# Side-chain chemistry at a nanobody interface with a glutaredoxin

The chosen site on the glutaredoxin family protein from *Caballeronia glathei* poses a problem of mixed chemistry. Aromatic and aliphatic side chains lie beside charged ones, so a nanobody must cover greasy surface without leaving polar groups stranded. Every structure and binding outcome here is a computational prediction, not a measurement.

Target sequence: MMASAPLKLYGRAWCHLCDDLRAGLEPIAAEFGVGIEWIDIDSDADPALVARYDERVPVLVLDGVELCHYHLDAPRVRAALNARATSS

Starting nanobody: QVQLVESGGGLVQPGGSLRLSCAASGFTVSDGDMYWVRQAPGKGPEWLSHMRSGSGSTKYTDSVKGRFTISRDNAKNTLYLQMNSLKPDDTAVYYCVADVMLGTYRRYWGQGTQVTVSS

Modelled complex:
């Protein structure tokens, strides 16, 4: 079986909302054994990210579905991870 | 409508001091996450210091810790960077940056002020 796709956290450097969401997310991700992929929207790797996310970061996505933005919604994240684990 | 205007830059000898000011308008400075960022010629931006919205808790990057102090004066709606023991390596354009929630959470940059440390 291939490893489960990670949670994607879109954010930017030196952003306290981003730092706070990540800090709250880390224990949940660890509980479910899921990685967190940090995506810096200001990097040169994908300039379209600024257009999409500039006023919305931090944005948390799992399997293409946005779970929350600005603030962690822990119940929704846990529900999504649980649903993925039981349907596989 | 948010504006950040830096001032106080200039030419100073090594070992000298400068105080940078950032006059904020369009929001209350204590409601913003406030930063000082510098960019030296031919280099990427270096984030120096953060003052957290509300509490005013501060952080510094290692290269300036103990030499630079971020502060604010809420009555004047102004952020400051006190720079002591300046070195030639501190030569850069210094920017004031604010993250502010006004409907959306958005990052604003000042135009910068030049600091040159040279004998």
């Amino acid at each position: 079986m291939m490893a489960s796709a990670p949670l994607k956290l879109y954010g930017r450097a030196w952003c306290h909302l981003c730092d706070d969401l990540r800090a709250g997310l880390e224990p949940i991700a660890a509980e479910f054994g899921v990685g967190i992929e940090w995506i810096d929207i200001d990097s040169d790797a994908d300039p379209a990210l600024v257009a999409r996310y500039d006023e919305r970061v931090p944005v948390l996505v799992l399997d293409g579905v946005e779970l929350c933005h600005y603030h962690l919604d822990a119940p929704r994240v846990r529900a999504a991870l649980n649903a993925r684990a039981t349907s596989s | 409508q948010v504006q950040l205007v830096e001032s106080g830059g200039g030419l100073v000898q090594p070992g000298g001091s400068l105080r940078l000011s950032c006059a904020a308008s369009g929001f209350t400075v204590s409601d913003g996450d406030m930063y000082w960022v510098r960019q030296a010629p031919g280099k990427g931006p270096e984030w120096l210091s953060h003052m957290r919205s509300g509490s005013g808790s501060t952080k510094y990057t290692d290269s300036v810790k103990g030499r630079f102090t971020i502060s604010r004066d809420n009555a004047k709606n102004t952020l400051y960077l006190q720079m002591n023991s300046l070195k030639p390596d501190d030569t850069a354009v210094y920017y004031c940056v604010a993250d502010v929630m006004l409907g959306t959470y958005r990052r604003y940059w000042g135009q910068g002020t030049q600091v040159t440390v040279s004998s």

Residues are numbered sequentially along each chain, not by an antibody scheme. All replacements are in the binder, and each variant is compared with the template, the best design up to that point.

## CDR3 and the surface around target Y70

The first replacement is Y105D, at a CDR3 tyrosine that rests against target L17 and Y70 and hydrogen-bonds to Y70 through its backbone. Predicted binding is weaker than in the template. The variant finds no reliable docking position, probably because a small, charged side chain covers this hydrophobic surface poorly.

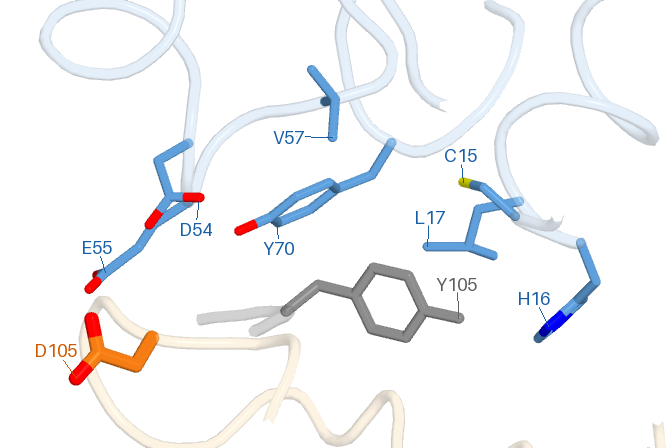
Y105D, laid onto the template's pose near target L17, E55 and Y70, with the old side chain gray, the new one orange and target residues blue. Each close-up shows one of several predicted models, with close polar atoms joined by dashes; the text follows the consensus of the predictions, so the two can differ.

M101F replaces a CDR3 methionine that lies against target Y70. Per the model, affinity probably does not change. Phenylalanine makes the same contact, suggesting that either nonpolar side chain serves. The template keeps methionine.

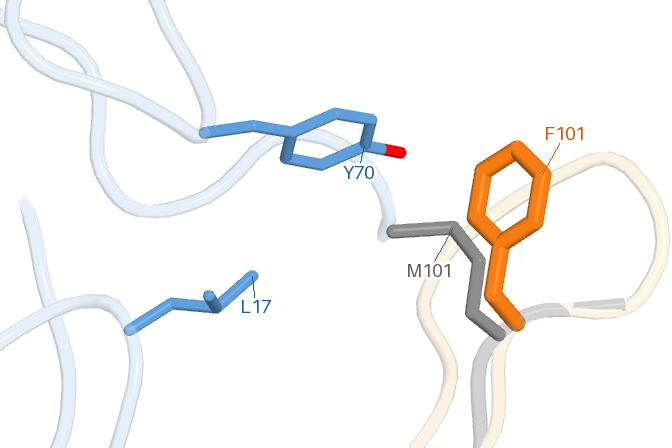
M101F beside target L17 and Y70.

Y105V returns to the tyrosine covering target L17 and Y70. The modelled variant seems a weaker binder and has no dependable placement. Valine is hydrophobic but short, so reach or ring shape appears to matter too.

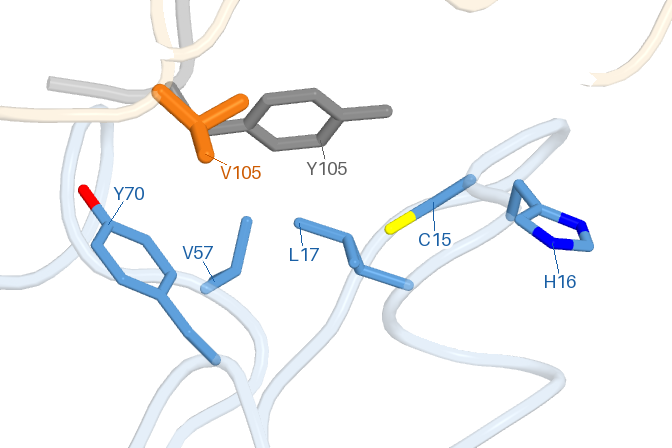
Y105V near target L17, V57 and Y70.

M101W puts tryptophan in place of the methionine touching target Y70. This variant should bind about as avidly as the template. The larger ring also reaches target L17, without evident benefit, and is not retained.

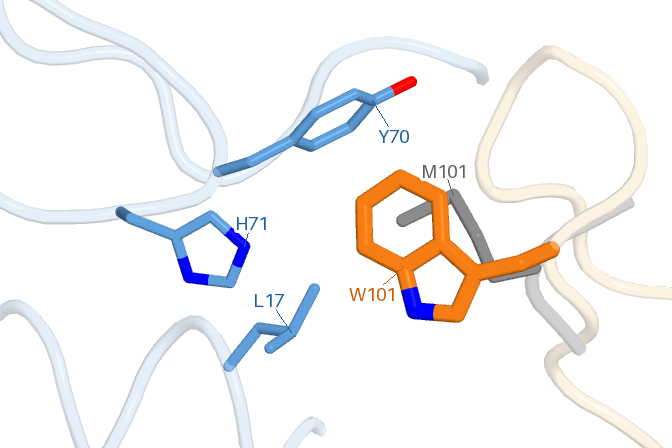
M101W with target L17, Y70 and H71.

## The contacts with target H16 and E55

D33H, T104Y and R106H are made together. Binder D33, in CDR1, touches target H16, while binder T104 and R106 hold target E55 by a hydrogen bond and a salt bridge respectively. The combination is predicted to weaken the interaction. No trustworthy complex emerges, and although losing the partners of E55 could contribute, the three effects cannot be separated here.

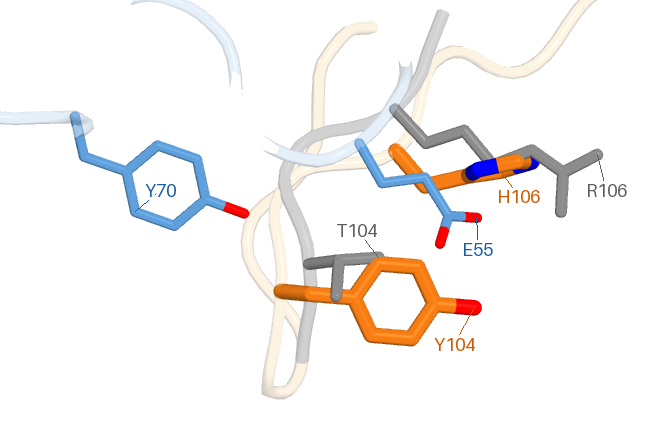
T104Y and R106H near target E55 and Y70.

T104P alone removes the threonine hydroxyl that bonds to target E55. Computed binding is roughly unchanged. Proline still contacts E55, though that hydrogen bond disappears, as does one from binder R107 to the backbone of target A13. Both seem dispensable here, but threonine stays in the template.

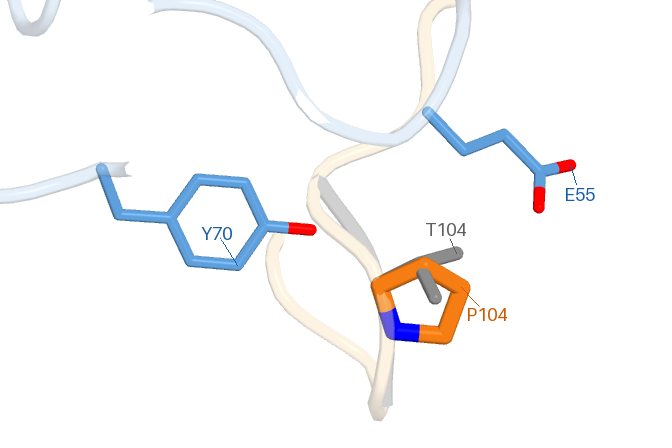
T104P beside target E55 and Y70.

D33H is next made singly, replacing the aspartate against target H16. The modelled association is weaker than the template's, with no settled binding mode. A small acid may suit the neighboring histidine better than a second bulky ring does. This replacement could by itself explain the triple variant's result.

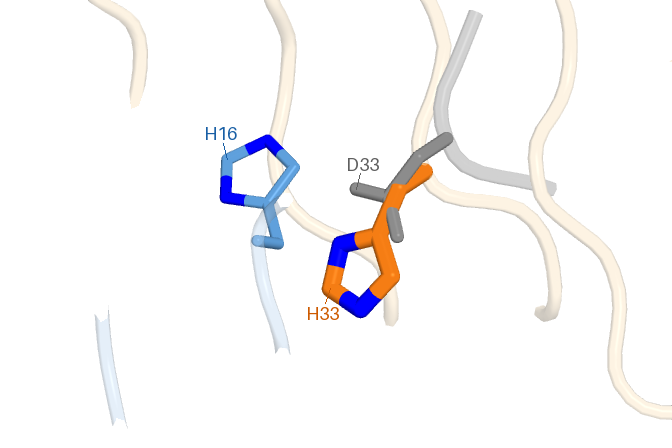
D33H next to target H16.

S53L changes a CDR2 serine that has no persistent target contact. The model suggests little effect on affinity. Leucine makes no lasting contact either, so its added surface seems unused, and serine remains.

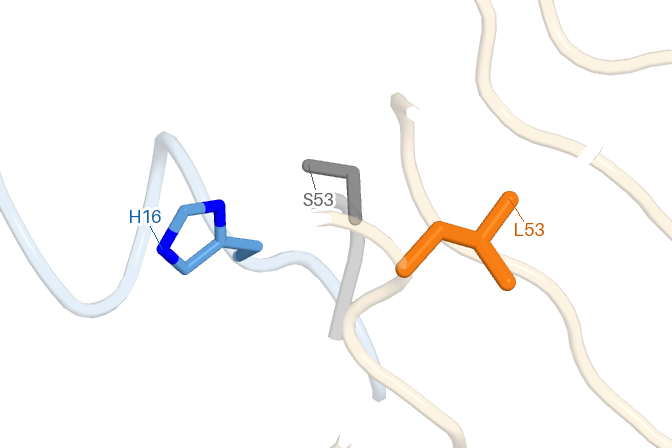
S53L, shown with target H16.

R52S, M101V and T104H are then combined. Binder R52, in CDR2, contacts target H16 and forms a salt bridge with target D20; binder M101 meets target Y70, and binder T104 bonds to target E55. The modelled variant appears to be a stronger binder and becomes the template.

The new S52 only grazes H16, while V101 and H104 keep contact with Y70 and E55 respectively. Binder Y105 leaves target L17 for target R12 and E55, gaining a backbone-to-backbone hydrogen bond with the latter. The D20 salt bridge is apparently expendable, but no single replacement can be credited.

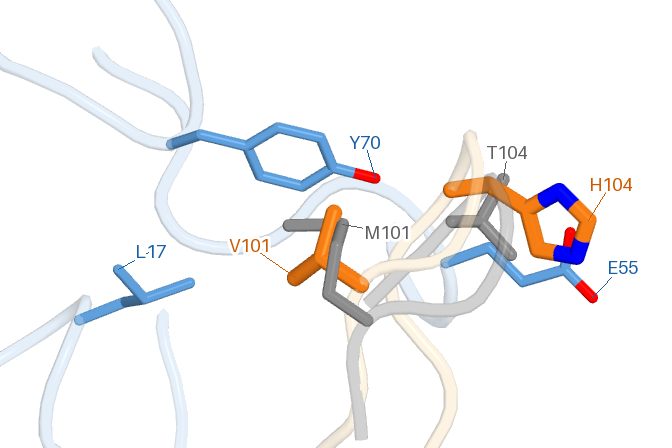
T104H and M101V among target L17, E55 and Y70.

## The W14 face and the CDR3 loop

Y35M replaces a CDR1 tyrosine that lies on target W14 and hydrogen-bonds to the backbone of target W14 and H16. This variant should bind more avidly than the template, and is carried forward. Methionine keeps the W14 packing without those bonds, and binder K59 now reaches W14 too. Binder V101 loses target Y70, and binder Y105 loses its backbone bond to target E55. A flexible side chain may let the tryptophan settle more snugly into the binder.

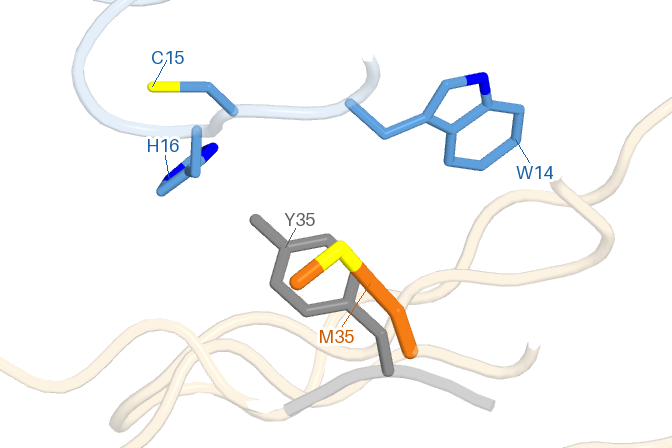
Y35M against target W14, C15 and H16.

H104T restores threonine where the template's histidine touches and hydrogen-bonds to target E55. The replacement strengthens the predicted interaction and is kept. Threonine contacts E55 without the hydrogen bond, so the contacts do not explain the gain.

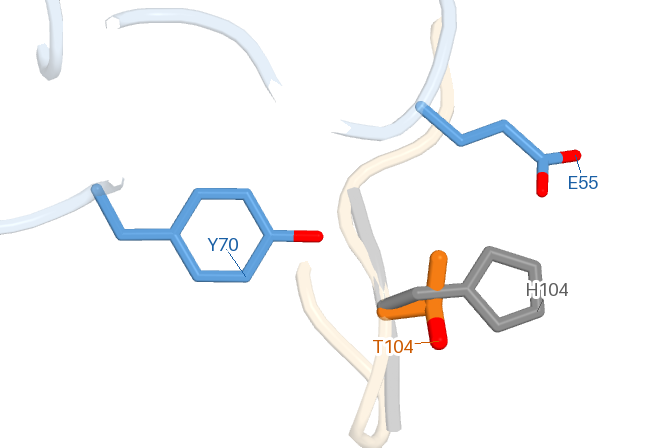
H104T beside target E55 and Y70.

H50I, T104K and R107M come next, as a group. Binder H50 touches target W14 and H16, and binder T104 touches target E55. Binder R107 lies against target R12, despite their like charges, and bonds to the backbone of target A13 and W14. Computed binding is greatly reduced, and the complex has no credible arrangement. Methionine cannot reproduce arginine's hydrogen bonds, a plausible cost, though the other replacements may be responsible.

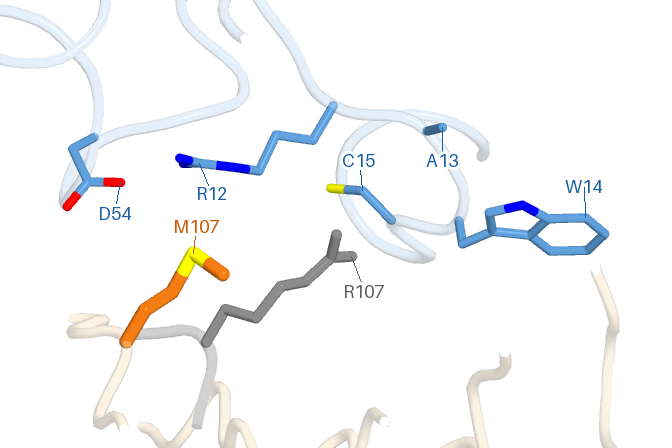
R107M near target R12, A13, W14 and D54.

Y105F removes only the hydroxyl from a tyrosine that now contacts target R12, D54, E55, V57 and Y70. Predicted binding is far weaker than in the template. Phenylalanine keeps V57, Y70 and the backbone bond to Y70, and picks up target L17, but loses the charged neighbors. Together with the aspartate and valine results, this suggests a need for both a ring and a polar tip.

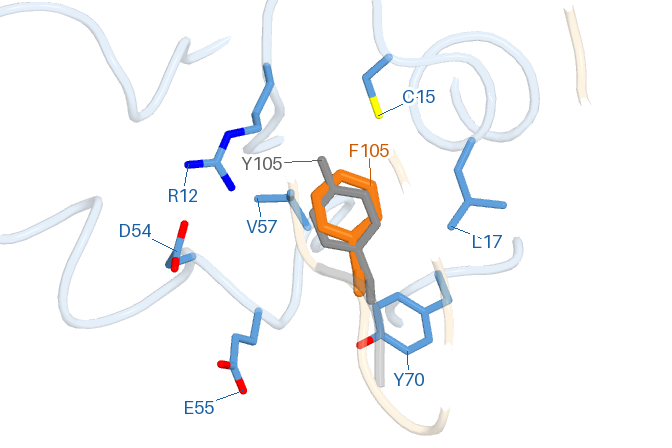
Y105F among target R12, L17, D54, E55, V57 and Y70.

## Around target W14, H16 and Y70

M35Y returns tyrosine in place of the methionine on target W14. Per the model, affinity probably falls sharply. The hydrogen bonds to the backbone of target W14 and H16 reappear, as do binder V101's contact with target Y70 and binder Y105's backbone bond to target E55. Binder R107 loses its bond to target A13. Both directions of this exchange favor methionine, implying that fit around W14 outweighs the extra hydrogen bonds.

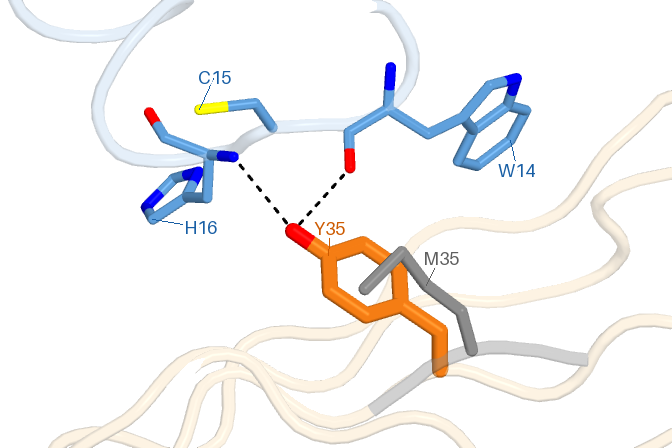
M35Y against target W14, C15 and H16.

K59I replaces a CDR2 lysine that touches target W14 and forms a salt bridge with target D19. The modelled variant seems no different as a binder. Isoleucine preserves only the W14 contact, so the salt bridge probably adds little. Lysine is retained.

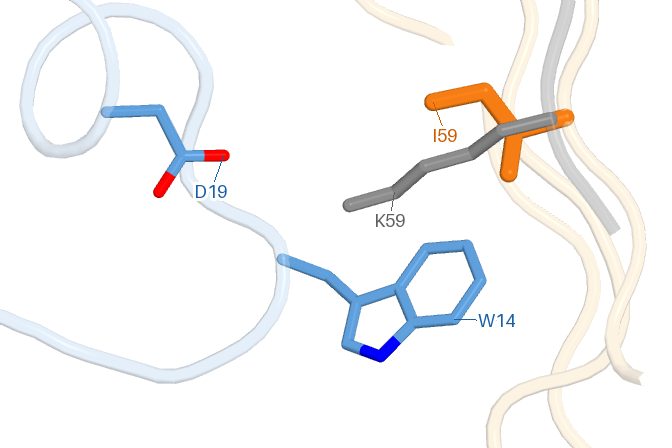
K59I with target W14 and D19.

V101M lengthens a valine that now just brushes target L17. The variant should bind more avidly than the template, and succeeds it. Methionine reaches target Y70, presumably covering surface that valine leaves open. Binder W47 gains contact with target A13, and binder T104 regains its hydrogen bond to target E55. Binder Y105 shifts back to target L17, away from target R12, E55 and V57.

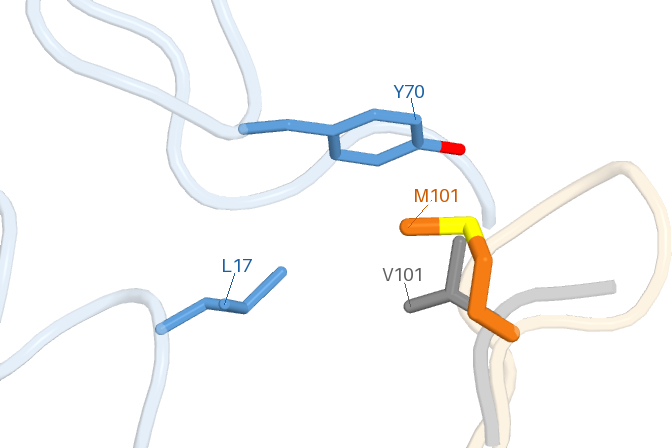
V101M beside target L17 and Y70.

D33G, K59T and D99W are introduced together. Binder D33 contacts target H16, binder K59 meets target W14 and D19, and binder D99 in CDR3 lightly touches target W14 and C15. The set is predicted to weaken the interaction severely, and no convincing complex forms. Tryptophan may crowd the site, or glycine may leave H16 unsupported, but neither is tested alone.

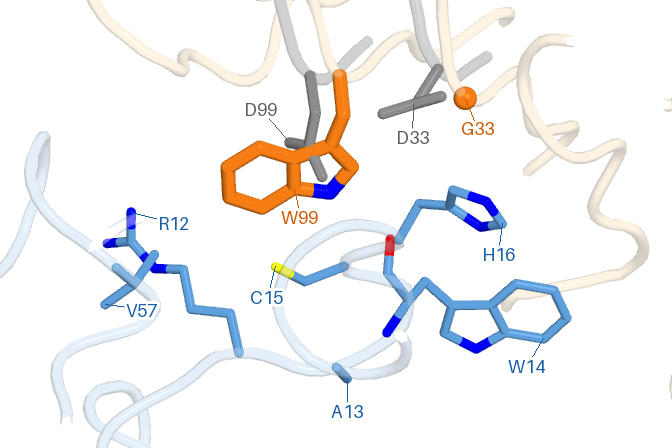
D99W and D33G near target R12, W14, C15 and H16.

## The assembled interface

The best design overall is the V101M variant, which has a confidently modelled interface and is predicted to bind far better than the starting nanobody. With positions 101 and 104 restored, it differs from the start only by Y35M and R52S.

Final nanobody: QVQLVESGGGLVQPGGSLRLSCAASGFTVSDGDMMWVRQAPGKGPEWLSHMSSGSGSTKYTDSVKGRFTISRDNAKNTLYLQMNSLKPDDTAVYYCVADVMLGTYRRYWGQGTQVTVSS

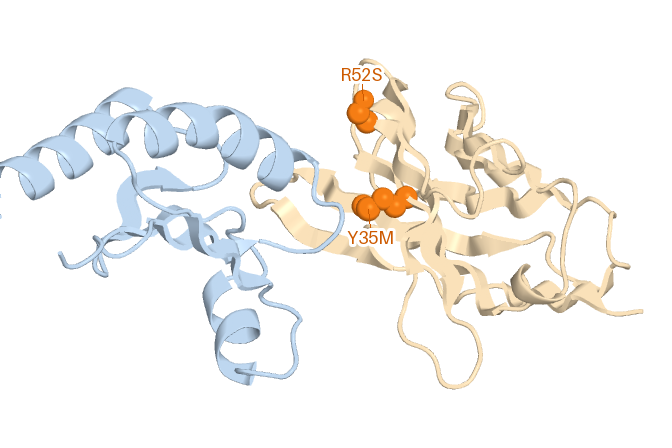
The whole final complex, with the target pale blue, the binder pale orange and side chains that differ from the start as orange spheres.

The predictions favor enclosing target W14 with binder M35, W47, H50, K59 and T61, with flexible methionine preferred to tyrosine at 35. Beside target H16 they favor aspartate at 33 and accommodate a small serine at 52. Over target L17 and Y70, they call for tyrosine at 105 and a nonpolar residue longer than valine at 101. Binder T104 and R106 engage target E55, and binder R107 holds the backbone of target A13 and W14, although neither arginine is tested singly.

The replacements to avoid are histidine at 33, tyrosine at 35, and those that strip position 105 of its ring or hydroxyl. Extra bulk at 53 or beyond methionine at 101 brings no predicted gain, and the salt bridges to target D19 and D20 appear optional.